The binder covered a patch formed by two helical stretches and the neighboring loops of a flavodoxin-like fold domain-containing protein from Weeksellaceae. This surface offered a mix of nonpolar side chains, charged groups and exposed backbone. All structures and outcomes described here were computed rather than measured, so they are plausible but untested predictions.

Target sequence: MNKQIIINGSHHRTGKTTELIKEIYPEITSLKLIDFTIEIYNYDEVYSDKDQFLEIINQILAYDEIIFATPVYWYSMSSLMKIFFDRLTDLIGSQEPIGRKLMGKKVRVITSSIGNHLGENFFLPFEETVTYMHLEYLGGKHYLNKK

Starting minibinder, 80 residues: MSEEERQALQRRFRDAHRKLSRLMYNPESTPEQIDAAIAELKAAADAFNEAAGDPNDPDAKKLRNGYRYSKNYWEEQKAQ

Predicted complex (target, then binder):
Amino acid sequence: MNKQIIINGSHHRTGKTTELIKEIYPEITSLKLIDFTIEIYNYDEVYSDKDQFLEIINQILAYDEIIFATPVYWYSMSSLMKIFFDRLTDLIGSQEPIGRKLMGKKVRVITSSIGNHLGENFFLPFEETVTYMHLEYLGGKHYLNKK
Amino acid sequence: MSEEERQALQRRFRDAHRKLSRLMYNPESTPEQIDAAIAELKAAADAFNEAAGDPNDPDAKKLRNGYRYSKNYWEEQKAQ
């Protein structure tokens, strides 16, 4: 069976992105990045005891498909999602054995905004990053926020 | 190294890595095809490292890590 997990990059725990997830994927496990401490990437790949990036990754390892969910901020993913994506660098560097356990997992992206002017370039960073890591990119979909 | 040369060598590595990814997901790929794609990935990383002339160059480090990541995975798959 294809076991799915949602990674929610919204800066609001109960905002429009969370509402979208409940509407589209009501029974799917969802992790909110805002509930974790994720330190920004640094070249030494050394982080404080408060850093939880690997905690999130270890939970993801139990699933076959990762669904990234983010609002659109300035035509791009949220800053919280971007911090998470930057930290994926650790998984080809100091944490490379853990990174190899992600290979072959499937990835989808959902995003939402109040405007309908979002172009396909929004999804390119997701596609390029997950392809680089040898995950299978299944595509992205943009939804319009209501009210 | 000029910025144009840097970008061209980074594109060579990116293109090699994308080709490798497609081969790894294609069930008709042969081990020989994947070996050749990993060899090109190594060659692209080596070309960047040579041109940069500094093993501490952060882009050179990223390319070496990307090569190692893909090579180690493939070697594990061949051992299965």
């Amino acid at each position: 069976m294809n076991k799915q997990i949602i990674i929610n990059g919204s800066h609001h725990r109960t905002g429009k992105t969370t509402e979208l997830i409940k509407e589209i994927y009501p029974e799917i496990t969802s992790l909110k990045l805002i509930d974790f401490t994720i330190e920004i990437y640094n070249y030494d790949e050394v982080y404080s005891d408060k850093d939880q990036f690997l905690e999130i990754i270890n939970q993801i390892l139990a699933y076959d498909e990762i669904i990234f969910a983010t609002p659109v901020y300035w035509y791009s993913m949220s800053s919280l999602m971007k911090i998470f994506f930057d930290r994926l660098t650790d998984l080809i560097g100091s944490q490379e054995p853990i990174g190899r356990k992600l290979m072959g997992k499937k990835v989808r992206v959902i995003t939402s905004s109040i405007g309908n002017h979002l172009g396909e370039n929004f999804f390119l960073p997701f596609e390029e990053t997950v392809t680089y890591m040898h995950l299978e990119y299944l595509g992205g979909k943009h939804y319009l926020n209501k009210k | 190294m000029s910025e144009e040369e840097r970008q061209a060598l980074q594109r060579r590595f990116r293109d090699a890595h994308r080709k490798l990814s497609r081969l790894m997901y294609n069930p008709e790929s042969t081990p020989e095809q994947i070996d050749a794609a990993i060899a090109e990935l190594k060659a692209a990383a080596d070309a960047f490292n040579e041109a940069a002339g500094d093993p501490n160059d952060p882009d050179a480090k990223k390319l070496r890590n990307g090569y190692r990541y893909s090579k180690n995975y493939w070697e594990e798959q061949k051992a299965q």

The binder's first helix lay along the target from E128 to E136. Its third helix faced target I92 through M103 and also reached target Y43, M133 and H134. Each design below added mutations to the parent sequence, meaning the best binder up to that point.

## Design 1: M24->E and E76->W

Together, M24->E and E76->W were expected to hurt binding. In the parent sequence, M24 rested against target H134 and E76 formed a salt bridge with target R100. The variant could not be placed reliably on the target. Putting a charge at a packing site or losing the salt bridge could have been responsible, but the two were not separated.

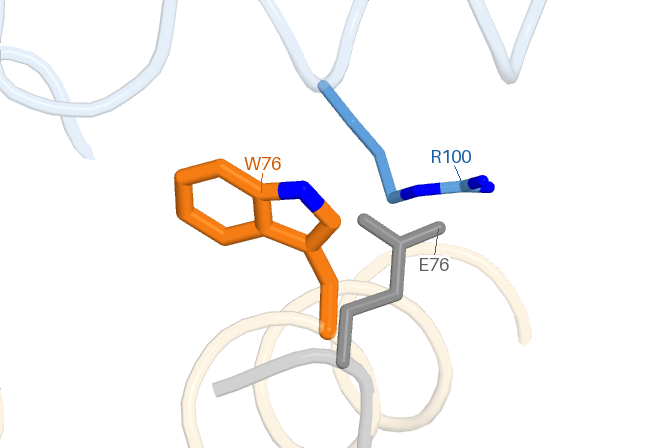
E76->W near target R100, with the variant laid onto the earlier pose, the old side chain in gray, the new one in orange and target residues in blue. Only one of the repeated predictions is pictured each time, with dashes for its possible hydrogen bonds; the text counts only contacts that most of the models share.

## Design 2: N65->D

N65->D, in the third helix, left predicted affinity about the same. Aspartate is close to asparagine in shape, and it kept the contact with target I92. Elsewhere, binder Y25 lost a hydrogen bond to the backbone of target G104.

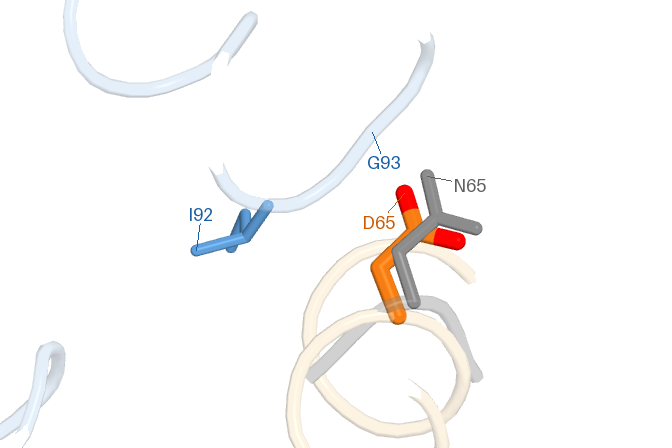
N65->D beside target I92 and G93.

## Design 3: N65->M

The calculation was indifferent to N65->M. Methionine also leaned on target I92, suggesting that a greasier side chain added little there. Binder N72 picked up packing against target E96, while binder Y25 lost its packing against target L135.

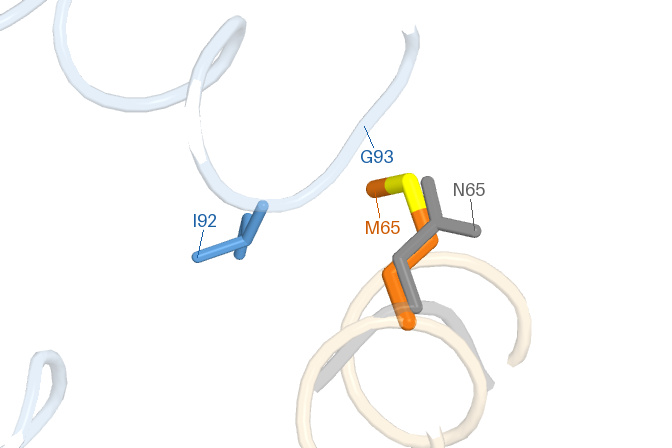
N65->M with target I92 and G93.

## Design 4: R18->N

In the first helix, R18->N was expected neither to help nor to hurt. Arginine's salt bridge with target E128 gave way to a contact between the shorter, neutral asparagine and target T131. Either the charge pair was worth little or the new contact made up for it.

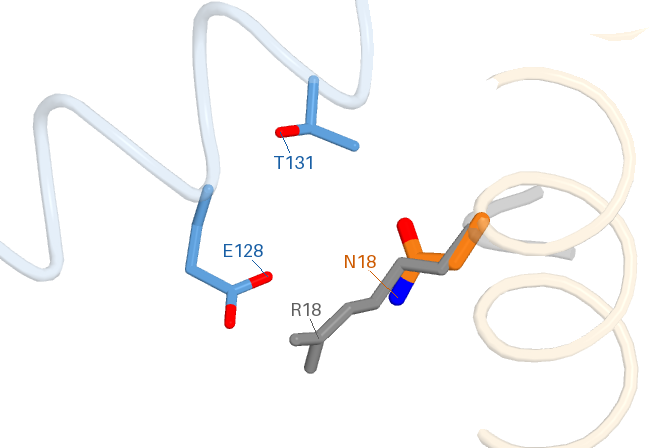
R18->N near target E128 and T131.

## Design 5: K61->I

K61->I gave a comparable predicted binder. The third-helix lysine had only grazed target Y43, and isoleucine made no consistent contact with the target, so there was probably little to lose.

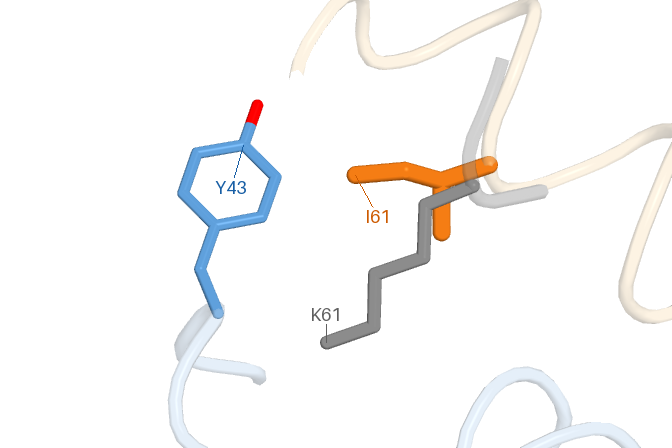
K61->I with target Y43.

## Design 6: P58->V and E76->D

Pairing P58->V with E76->D, at opposite ends of the third helix, made no real difference to predicted binding. Valine took over proline's nonpolar contact with target Y43, and aspartate kept the salt bridge to target R100 despite its shorter reach.

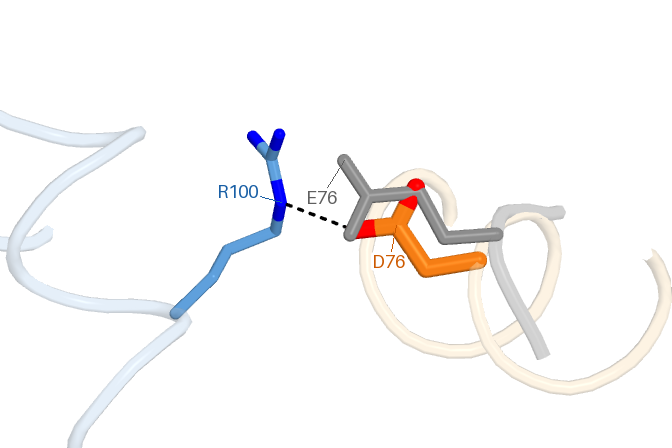
E76->D beside target R100.

## Design 7: Y69->L

With Y69->L, the design was predicted to bind more weakly. This third-helix tyrosine had nestled among target I92, E96, G99, R100, M103, M133 and H134, hydrogen bonding to the backbone of G99 and M133. No dependable pose emerged for the variant. Leucine is shorter and has no hydroxyl, so it probably could neither fill the pocket nor satisfy its polar groups.

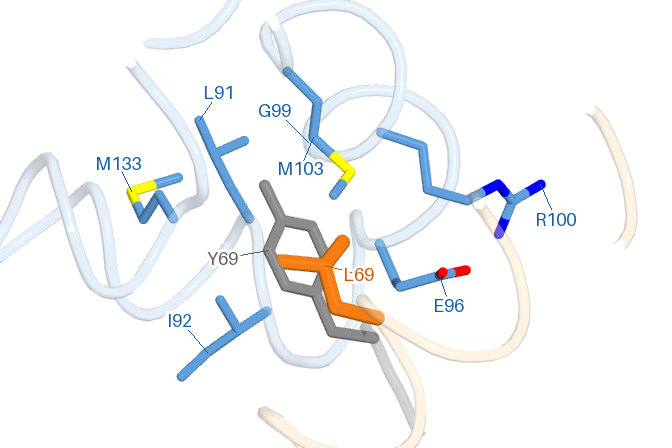
Y69->L among target L91, I92, E96, G99, R100, M103 and M133.

## Design 8: G66->M

G66->M was disfavored by the calculation. The glycine, about one helical turn from binder Y69, had lightly brushed target I92 and Y132. With methionine there, the binder's placement became uncertain. A likely explanation is that the helix sat too close to the target to make room for a long side chain.

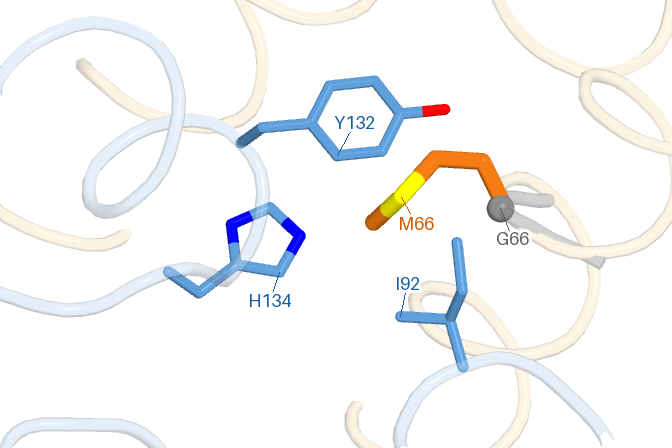
G66->M near target I92, Y132 and H134.

## Design 9: R18->K

Predicted affinity held steady with R18->K. Lysine kept the positive charge but only skimmed target E128, where arginine had made a salt bridge. Taken with the asparagine variant, this suggested that the bridge was dispensable.

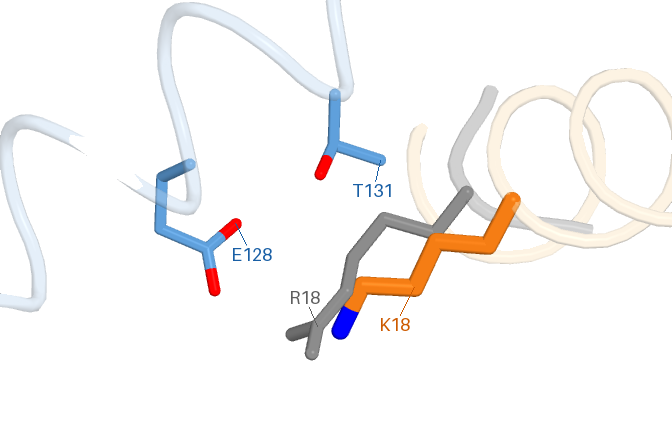
R18->K with target E128 and T131.

## Design 10: M24->L and N72->H

The combination of M24->L and N72->H was predicted to bind about as tightly as the parent sequence. Leucine preserved the packing against target H134. Histidine retained asparagine's hydrogen bond to target E96 and its contact with target R100, adding a hydrogen bond to R100 and packing against E96. The extra contacts brought no evident benefit, and the starting design remained the parent sequence.

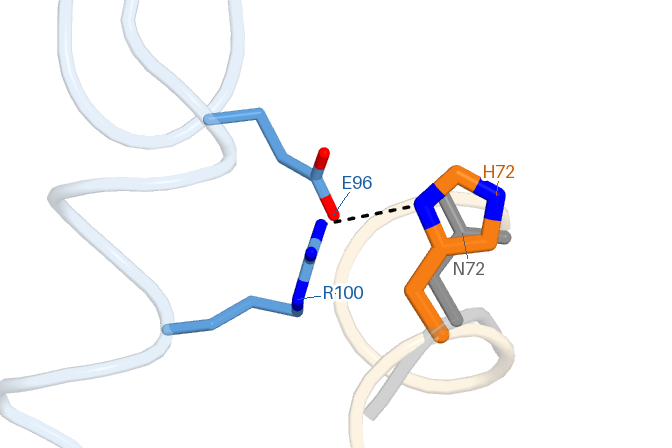
N72->H beside target E96 and R100.

## Design 11: M24->F and L63->I

M24->F with L63->I was expected to enhance affinity, and both mutations entered the parent sequence. Like methionine, phenylalanine lay against target H134, where a flat aromatic ring may have suited the histidine better. In the third helix, L63 had made no lasting target contact, while isoleucine just reached target Y132. Neither mutation was tried alone, so the credit belonged to the pair.

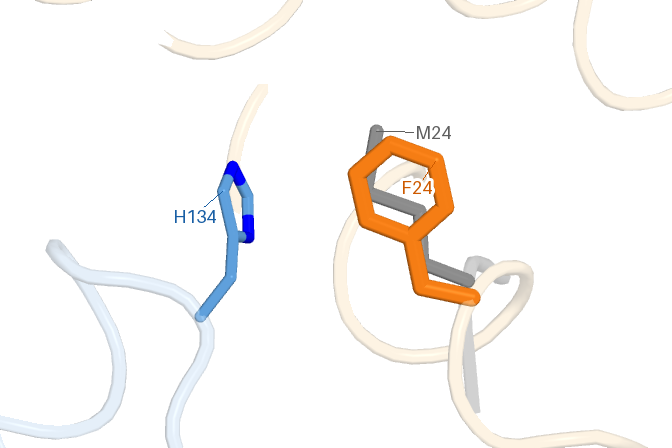
M24->F beside target H134.

## Design 12: Y25->F

Y25->F was neither favored nor disfavored by the calculation, and it was not kept. Removing the hydroxyl from this first-helix residue eliminated hydrogen bonds to the backbone of target G104, H134, L135 and E136, while the ring still lay against the same residues. Those bonds apparently gave little net benefit, perhaps because water could serve the backbone equally well.

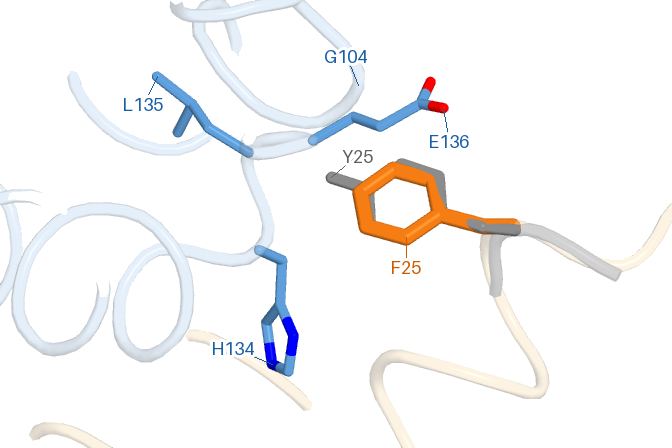
Y25->F with target G104, H134, L135 and E136.

## Design 13: Y69->L and N72->W

Combining Y69->L and N72->W produced a far poorer predicted binder, with no trustworthy pose. In the parent sequence, Y69 had filled its pocket while N72 hydrogen bonded to target E96 and touched both E96 and R100. Leucine had already been disfavored alone. The bulky tryptophan may have added to the damage, but it was never tried separately, and the parent sequence had changed in the meantime.

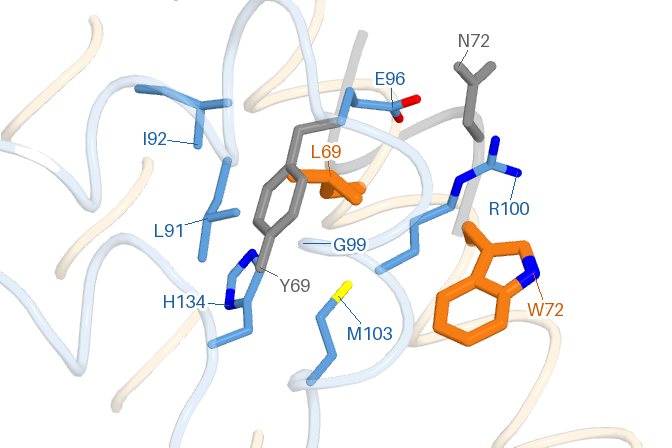
Y69->L and N72->W among target L91, I92, E96, G99, R100, M103 and H134.

## Design 14: H17->N

The design carrying H17->N was predicted to bind much more tightly and became the parent sequence. The first-helix histidine had hydrogen bonded to the backbone of target Y132 and to target H134, while pressing against both residues. Asparagine kept the bonds without the packing, and binder Y25 lost its hydrogen bond to the backbone of target G104.

The contacts alone did not explain so large a gain. Possibly the smaller amide reached the same polar partners with less crowding than the ring.

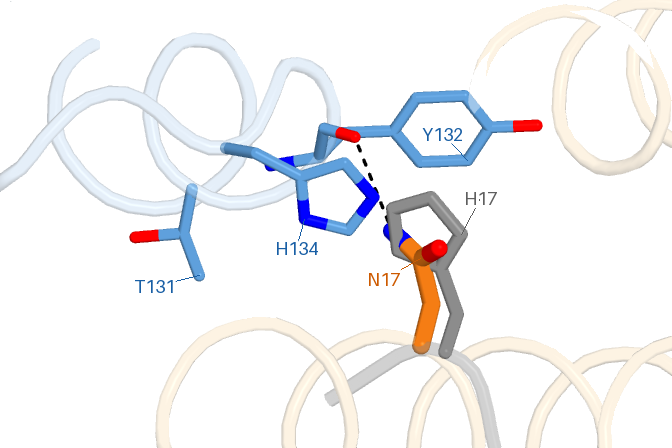
H17->N near target T131, Y132 and H134.

## Design 15: Y25->R

Y25->R was expected to help and was carried forward. Tyrosine had lain against target H134, L135 and E136 and hydrogen bonded to their backbone, whereas arginine only rested against E136. A positive charge near that glutamate may have been useful, which would fit the lack of gain from neutral phenylalanine, although no salt bridge was modelled.

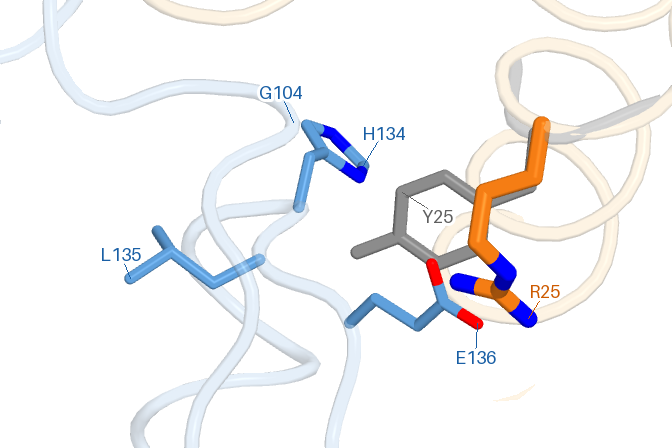
Y25->R with target G104, H134, L135 and E136.

## Design 16: N65->D

Tried on the updated parent sequence, N65->D again left predicted binding essentially unchanged and was not kept. The contact with target I92 persisted. This time the aspartate sat near the like charge of target E45, while binder K61 gained a salt bridge to that glutamate, so repulsion and attraction may have canceled.

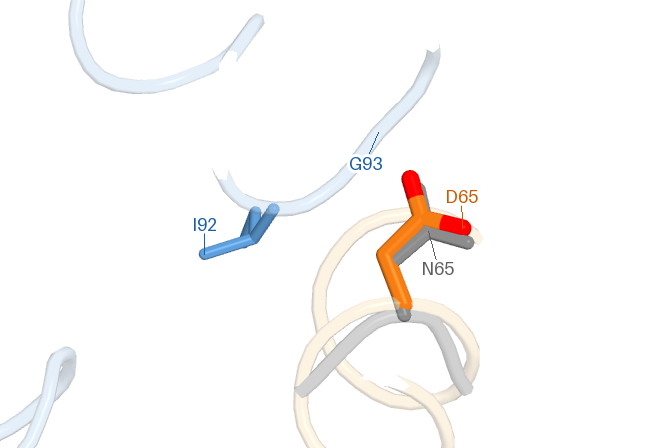
N65->D alongside target I92 and G93.

## What the predictions favored

The best sequence was design 15, which carried H17->N, M24->F, Y25->R and L63->I. It was a far better predicted binder than the start, with a confidently modelled interface.

Final sequence: MSEEERQALQRRFRDANRKLSRLFRNPESTPEQIDAAIAELKAAADAFNEAAGDPNDPDAKKIRNGYRYSKNYWEEQKAQ

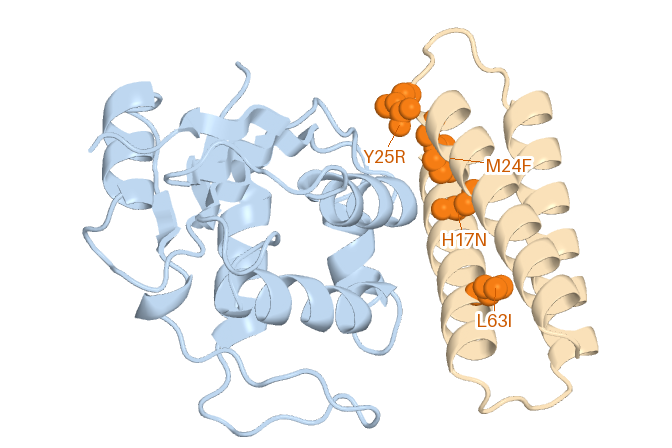
The whole final complex, with the target in pale blue, the binder in pale orange and the side chains that differ from the start as orange spheres.

On the binder's third helix, the predictions favored tyrosine at 69, filling the pocket lined by target I92, M103 and M133 and hydrogen bonding to backbone there, with glycine nearby at 66. Binder R68, N72, Y73 and E76 made the surrounding contacts, from target I92 to M103.

On the first helix, they favored a compact hydrogen-bonding asparagine at 17, facing target Y132 and H134, and arginine at 25, beside target E136. Phenylalanine at 24 was favored in combination with isoleucine at 63. Binder L20, S21 and S70 also met target H134, though their importance was not tested.

Binder positions 18, 58, 61 and 65 tolerated the substitutions tried, and extra hydrogen bonds were no guarantee of higher predicted affinity. The changes to avoid were trading Y69 for a smaller aliphatic residue, adding bulk at 66, and combining a negative charge at 24 with tryptophan in place of the acidic residue at 76.